Target: N6-adenine methyltransferase, from Bacteria: MQENHKNEQYFFNEKSQKELTGFLGNFNSICCLCTPSLGTHLESAKNNFTILDIDKRFENSKYFKFYDINKPRWLDHTFEVIICDPPFFNISLSTLFKAIRQLSHNNFEQKVMISYLSRRSNNIVNTFSKFNLNQSGYFPTYKTVQNCEKNDIEFFSNFKVNINQKD
Binder: the starting nanobody, numbered like the target, straight along the chain: QVQLQESGGGLVQAGGSLRLSCAASGRTDILTVMAWFRQTPGKEREFVAAINLNDDETLYADSVKGRLTISRGNAKNTVSLQMNVLKPDDTAVYYCAATRKGSPSEYLYWGQGTQVTVSS

The structures and binding outcomes described here are all computed predictions; none has been measured in the laboratory.

### Variant 1: V33→P

The starting nanobody serves as the first reference. V33 lies in CDR1, the first of the three binding loops, where its small, greasy side chain rests against the target's N107. The substitution V33→P keeps the position nonpolar but swaps in a rigid ring that ties back into the backbone.

The variant is predicted to weaken binding greatly, and the reference stays. The model finds no placement of this variant that can be trusted, so there are no new contacts to read. A likely reason is that proline restricts the backbone in a loop that has to hold a particular shape against N107.

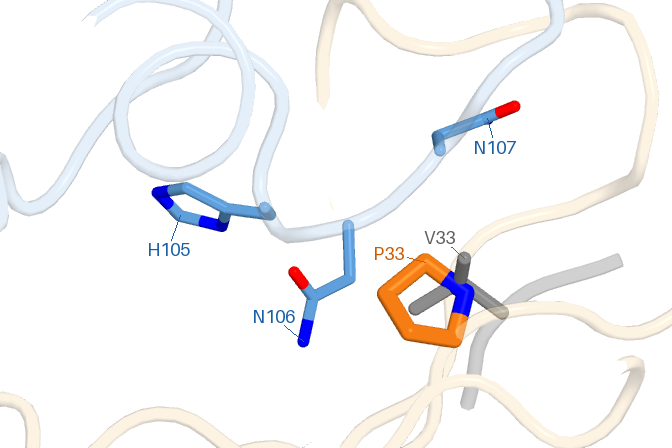
Close-up of V33→P, with the old side chain gray, the new one orange and target residues H105, N106 and N107 blue. Only one of the repeated predictions is pictured each time, with dashes for its possible hydrogen bonds; the text counts only contacts that most of the models share.

### Variant 2: V33→T

The same CDR1 position is changed again, starting from the same reference. Threonine is close to valine in size, but it carries a hydroxyl group where valine has only hydrocarbon. The contact at stake is again the one between V33 and the target's N107.

In silico, this variant also falls far short of the reference, which is kept. Once more the predicted complex is too uncertain to show what residue 33 touches. Since size hardly changes, the added polarity is the probable problem, which suggests that this spot favors a purely nonpolar side chain.

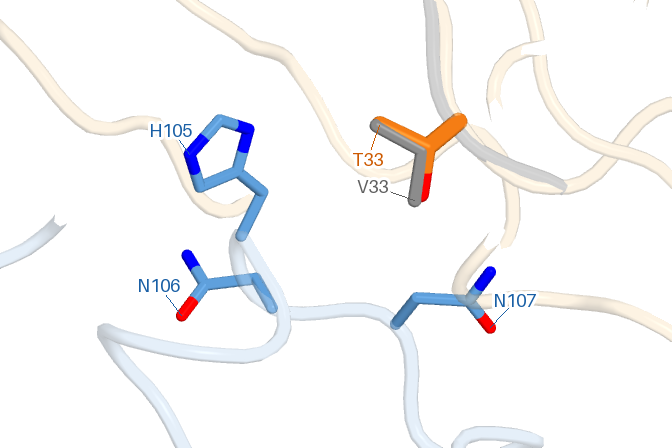
Close-up of V33→T, laid onto the reference's pose, with target residues H105, N106 and N107.

### Variant 3: D55→S + E106→I

D55, in CDR2, forms a salt bridge with the target's K130, pairing a negative charge with a positive one. E106, in CDR3, makes only slight contact with the target's T78. The two substitutions replace the aspartate with a small, uncharged serine and the glutamate with a greasy isoleucine.

Predicted binding drops sharply, and the reference is unchanged. No reliable pose emerges, so the fate of each contact is unknown. Serine cannot form a salt bridge with K130, which may account for much of the loss, but the two changes were made together and E106→I could share the blame.

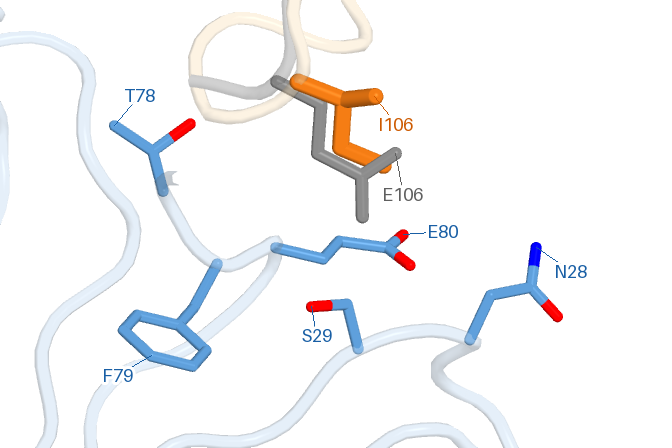
Close-up of E106→I, with target residues N28, S29, T78, F79 and E80.

### Variant 4: P104→Q

P104 sits in CDR3 and lies against the target's E80. The substitution P104→Q trades a compact, rigid, nonpolar residue for a longer, flexible, polar one.

This variant performs about as well as the reference in silico, so the reference is retained. Q104 now leans on the target's K111, and its backbone hydrogen-bonds to N107. Elsewhere, the backbone of the binder's T58 gains a hydrogen bond to N106, and S105 settles against T78. These gains bring no predicted advantage, and the contacts do not say why. The position does appear to accept a polar side chain.

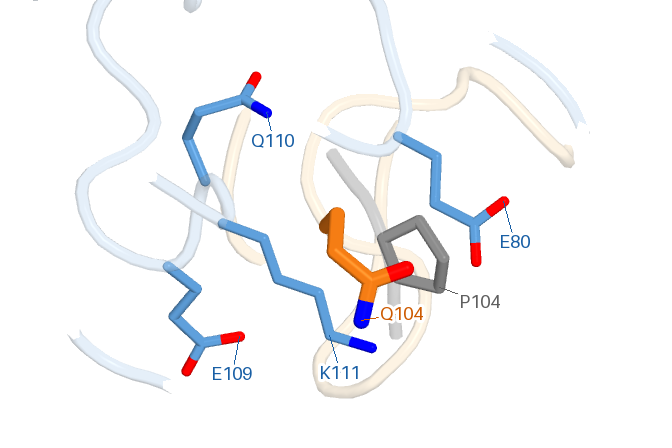
Close-up of P104→Q, with target residues E80, E109, Q110 and K111.

### Variant 5: S105→G

Next along CDR3 is S105. Its backbone hydrogen-bonds to the target's T78, and the residue also hydrogen-bonds to Q110 and packs against it. The substitution S105→G removes the side chain altogether.

The variant outperforms the reference in silico and becomes the new reference, so G105 is carried forward. The backbone hydrogen bond to T78 survives, while both interactions with Q110 disappear. A design that loses contacts yet is predicted to bind better is a useful reminder that contacts cannot simply be added up. Here, the backbone's link to T78 seems to matter more than anything the serine side chain offered.

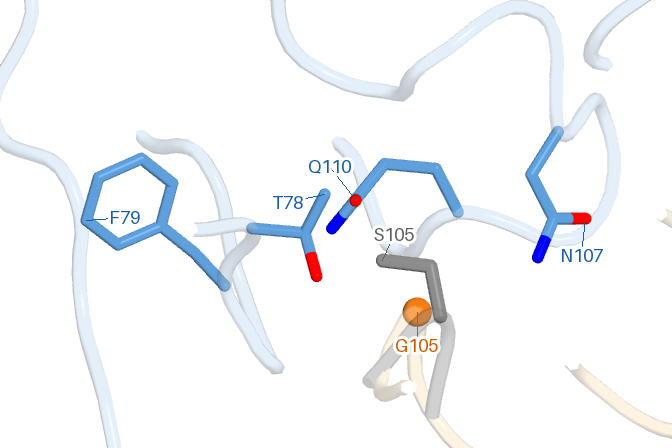
Close-up of S105→G, with target residues T78, F79, N107 and Q110.

### Variant 6: A50→Y + K101→D + P104→N

This variant combines three substitutions. A50, in CDR2, makes slight contact with the target's H105 and becomes a large aromatic tyrosine. K101, in CDR3, lies near the target's E109 and changes from positive to negative. P104, which rests against E80, becomes a small polar asparagine.

The combination is predicted to weaken binding severely, and the reference carrying G105 stays in place. The model offers no dependable pose. One plausible contributor is K101→D, which puts a negative charge near the negative E109, but the bulk of Y50 or the change at 104 could matter as much.

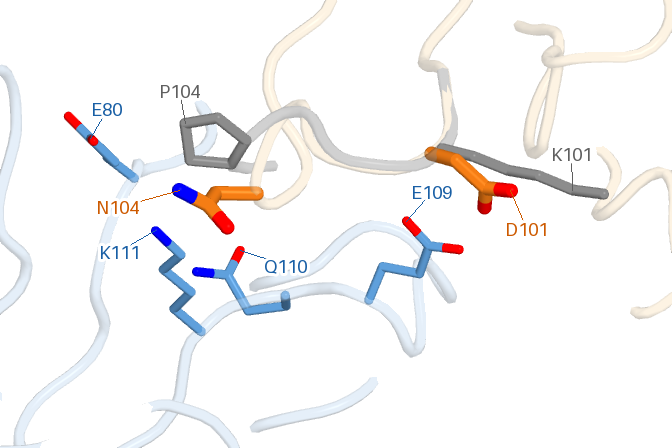
Close-up of K101→D and P104→N, laid onto the reference's pose, with target residues E80, E109, Q110 and K111.

### Variant 7: T99→S + K101→A + P104→D

All three substitutions fall in CDR3. T99 hydrogen-bonds to the target's N107, and serine keeps the hydroxyl while dropping a methyl group. K101 brushes E109, and alanine removes its charge. P104 packs against E80, and aspartate introduces a negative charge there.

This variant ranks far below the reference, which remains as it was. Its interface cannot be read with any confidence. Charge offers a reasonable explanation, since the binder loses a positive group near E109 and gains a negative one near E80. The individual effects remain tangled together.

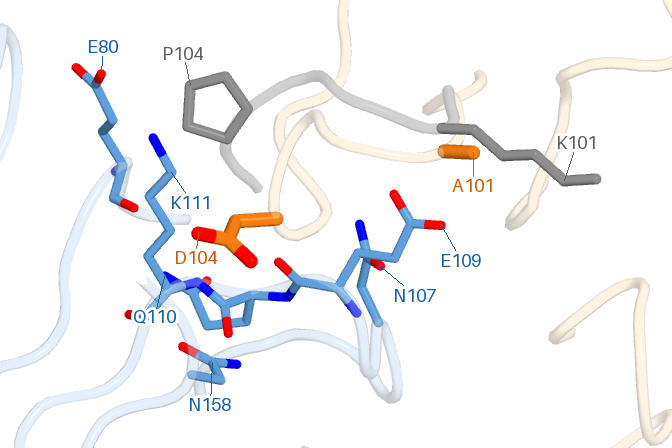
Close-up of K101→A and P104→D, laid onto the reference's pose, with target residues E80, N107, E109, Q110, K111 and N158.

### Variant 8: T32→R + R100→N + G102→K

T32, in CDR1, lightly touches the target's N107 and E109, and here becomes a long, positive arginine. R100, in CDR3, has no steady partner on the target and becomes a neutral asparagine. G102, also in CDR3, sits beside E109 and gains a long lysine side chain.

Predicted binding is much weaker, and the reference holds. The model again cannot place the complex reliably. The result is instructive because positive charges near E109 look attractive on paper. Charge alone therefore does not explain the failure, and the extra bulk at 32 and 102 may be what the interface cannot absorb.

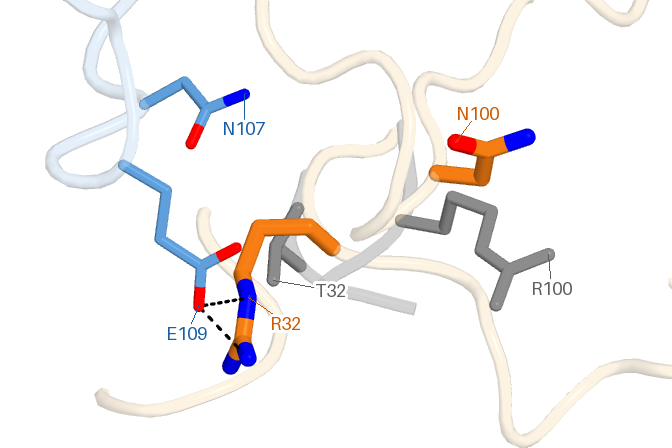
Close-up of T32→R and R100→N, with target residues N107 and E109.

### Variant 9: A50→F + G102→E + G105→D

A50 in CDR2 grazes the target's H105 and becomes a bulky phenylalanine. G102 in CDR3 lies next to E109 and becomes a glutamate. G105, whose backbone hydrogen-bonds to T78, becomes an aspartate.

In silico, the variant underperforms the reference by a wide margin, so nothing is carried forward. No trustworthy contacts can be assigned. Glutamate at 102 would bring a negative charge close to the negative E109, a likely source of repulsion, although the other two substitutions cannot be cleared.

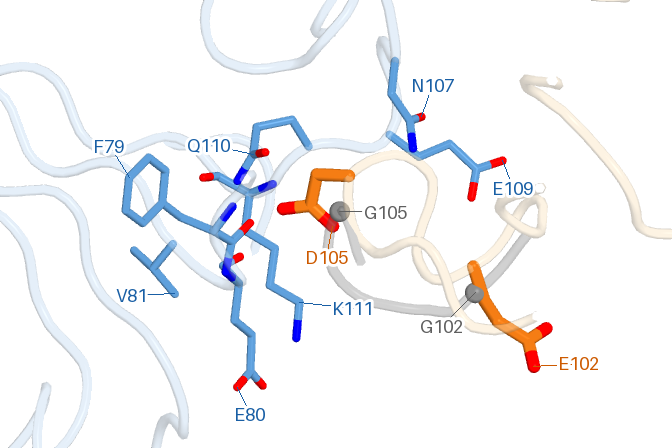
Close-up of G102→E and G105→D, laid onto the reference's pose, with target residues F79, E80, V81, N107, E109, Q110 and K111.

### Variant 10: T32→V + S103→Y

T32, in CDR1, makes faint contact with the target's N107 and E109; valine matches it closely in size but is nonpolar. S103, in CDR3, has no steady contact with the target and becomes a much larger, aromatic tyrosine.

This pair is predicted to strengthen binding, and both substitutions pass into the new reference. V32 touches the same two residues as lightly as before, while Y103 now just reaches E109. Two hydrogen bonds vanish elsewhere, from T99 to the target's N107 and from E106 to the target's S29. The visible contacts do not account for the improvement, nor do they show which substitution drives it.

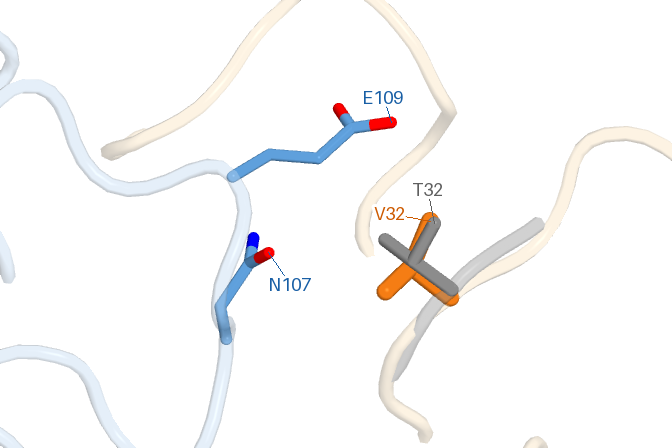
Close-up of T32→V, with target residues N107 and E109.

### Variant 11: D55→W + R100→H + G105→Y

D55 in CDR2 holds its salt bridge with the target's K130 and is replaced by a large aromatic tryptophan. R100 in CDR3 barely meets E109 and becomes histidine. G105 in CDR3, bound to T78 through its backbone, becomes tyrosine.

The variant is predicted to bind less well than the reference, which is kept. Yet the new interface looks busy. W55 packs against F108 and K130, while Y105 keeps the backbone bond to T78, hydrogen-bonds to N28 and covers F79 and E80. V32 now packs on E109, and E57 adds a backbone hydrogen bond to N106 and contact with F108. H100 has no steady partner, and G102's backbone bond to E109 is gone. The loss of the D55–K130 charge pair may outweigh the added surface.

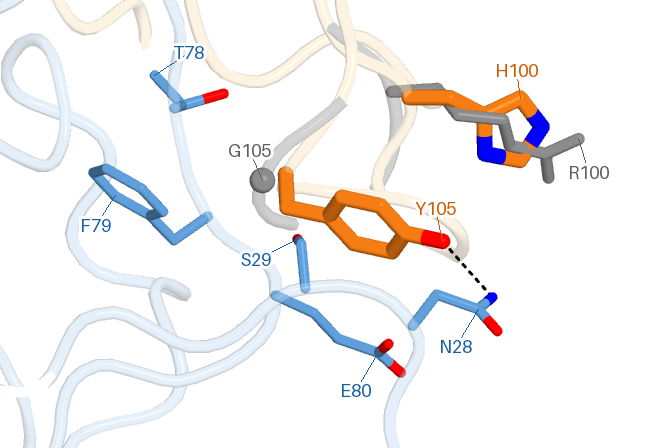
Close-up of R100→H and G105→Y, with target residues N28, S29, T78, F79 and E80.

### Variant 12: N52→D + E57→S

Both positions are in CDR2. The side chain of N52 hydrogen-bonds to the backbone of the target's N106, and aspartate is similar in size but negatively charged. E57 forms a salt bridge with the target's R101, which the shorter, neutral serine cannot do.

Predicted binding collapses relative to the reference, which stays unchanged. With no credible pose, the new contacts remain unknown. Losing a neutral hydrogen-bonding side chain at 52 and a charge partner at 57 could each hurt, and this pairing cannot separate them.

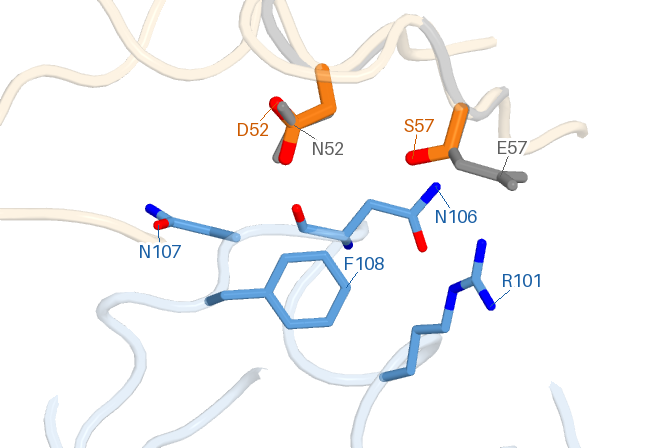
Close-up of N52→D and E57→S, laid onto the reference's pose, with target residues R101, N106, N107 and F108.

### Variant 13: K101→R

K101 in CDR3 makes a light contact with the target's E109. Arginine preserves the positive charge on a somewhat larger side chain.

The variant and the reference are nearly level in silico, and the reference is not replaced. R101 touches E109 as lightly as lysine did, and the framework residue D62 now packs against the target's W74. Keeping the charge probably explains why so little changes.

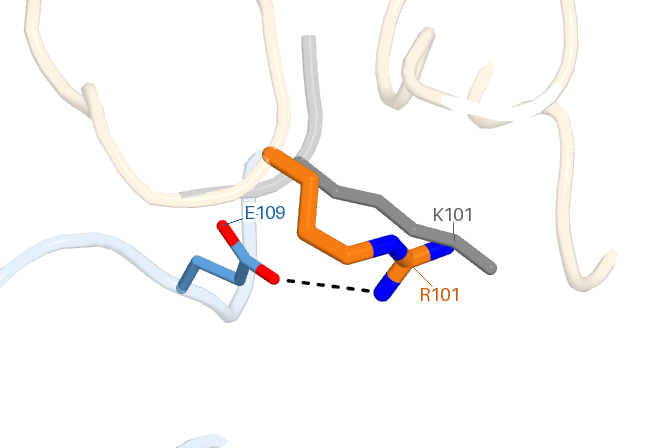
Close-up of K101→R, with target residue E109.

### Variant 14: V33→Y

V33 in CDR1 still rests against the target's N107. Tyrosine is far larger, with an aromatic ring and a hydroxyl group.

This substitution is predicted to weaken binding heavily, and the reference remains. The model does not commit to a pose. Tyrosine is probably too big for the space that valine fills, and its hydroxyl adds polarity where a nonpolar side chain seems to be favored.

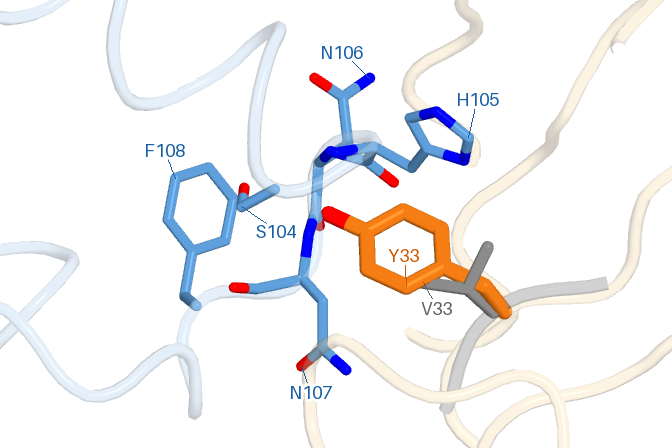
Close-up of V33→Y, laid onto the reference's pose, with target residues S104, H105, N106, N107 and F108.

### Variant 15: K101→D

Position 101 is changed alone once more. Lysine's positive charge, close to the target's E109, gives way to the negative charge of aspartate.

The variant falls far behind the reference, which is retained. This time the contacts can be read: D101 still skims E109, E57 forms a salt bridge with K130, and L59 packs against N106, while F47 no longer packs on D76. The new contacts do not rescue the design. Two negative charges near each other, D101 and E109, give the simplest explanation.

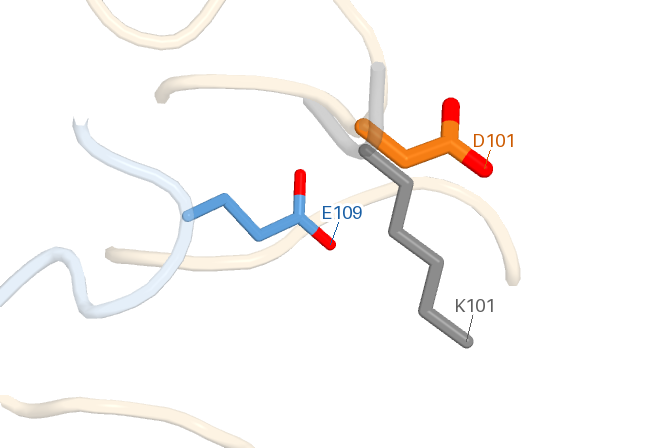
Close-up of K101→D, with target residue E109.

### Variant 16: A50→K + D55→S

A50 in CDR2 lightly touches the target's H105 and becomes a long, positive lysine. D55, also in CDR2, loses the acid that pairs with K130 and becomes serine.

Predicted binding is far weaker, and the reference stands. No firm pose is available. Removing the partner of K130 is again a reasonable suspect, but the long side chain at 50 may contribute.

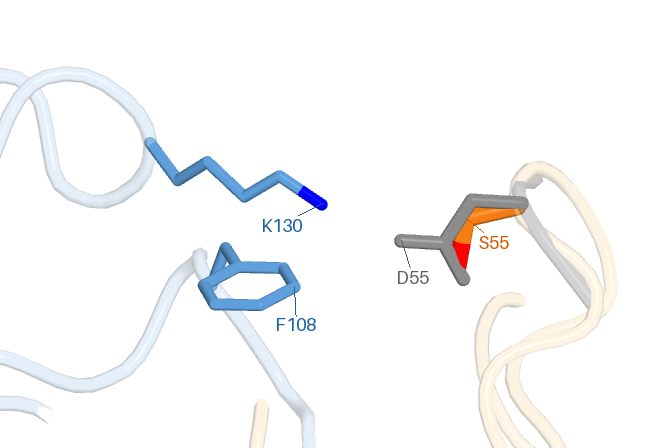
Close-up of D55→S, laid onto the reference's pose, with target residues F108 and K130.

### Variant 17: M34→V + E57→S + K101→R

M34 in CDR1 has no steady contact with the target and becomes the smaller valine. E57 in CDR2 gives up its salt bridge with R101 as it becomes serine. K101 in CDR3, beside E109, becomes arginine.

This variant outperforms the reference in silico, and all three substitutions are carried forward. S57 hydrogen-bonds to N106 in place of the lost salt bridge, R101 on the binder still only grazes E109, and V34 remains without a partner. F47 loses its packing on D76. Because K101→R alone made almost no difference, the gain probably depends on M34→V, E57→S or the combination. The contacts do not settle which.

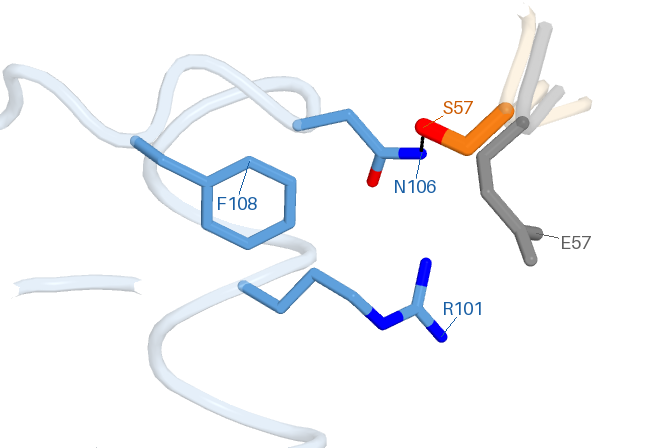
Close-up of E57→S, with target residues R101, N106 and F108.

### The final design

The last variant is the overall best, and it is predicted to bind far better than the starting nanobody. It carries T32→V, M34→V, E57→S, K101→R, S103→Y and S105→G. Final sequence: QVQLQESGGGLVQAGGSLRLSCAASGRTDILVVVAWFRQTPGKEREFVAAINLNDDSTLYADSVKGRLTISRGNAKNTVSLQMNVLKPDDTAVYYCAATRRGYPGEYLYWGQGTQVTVSS

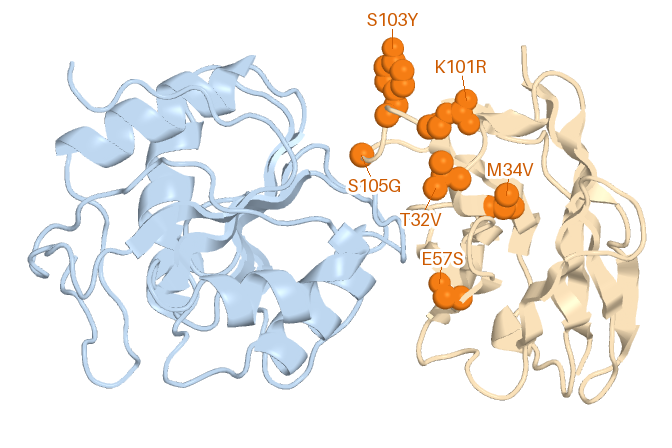
The whole final complex, with the target pale blue, the binder pale orange and the side chains that differ from the start shown as orange spheres.

### What this target wants from a binder

The predictions favor a binder that fits closely around the target's 105–110 loop and matches its charges. At position 33, beside N107, they favor valine: proline, threonine and tyrosine each failed alone, which points to a small, nonpolar side chain that leaves the backbone free.

Charge matters on both sides of the interface. Position 101, near E109, favors a positive side chain. Arginine matches lysine, while aspartate alone is strongly unfavorable. At position 55, an acid facing K130 looks valuable, since every variant without it did worse, though always alongside other changes. The salt bridge from position 57 to R101 appears dispensable, because serine there belongs to the best design. That makes N52→D the likelier culprit in the variant that paired them, and favors keeping a neutral asparagine to bond with N106's backbone.

Glycine suits position 105, where the backbone reaches T78 and the serine side chain proved unnecessary. Larger replacements there, and any side chain at 102, appeared only in weaker combinations, so caution is sensible but the evidence is indirect. The same holds for bulky residues at position 50. Position 104 tolerates glutamine; asparagine and aspartate were never tested there alone. Valine at 32 and tyrosine at 103 are favored as a pair.

F47, L59, A61 and Y107 hold W74, Q102 and H105 in the final model. They were never varied, so keeping them is a prudent default rather than a tested rule. Above all, the predictions favor fit and compatible charge over the sheer number of contacts.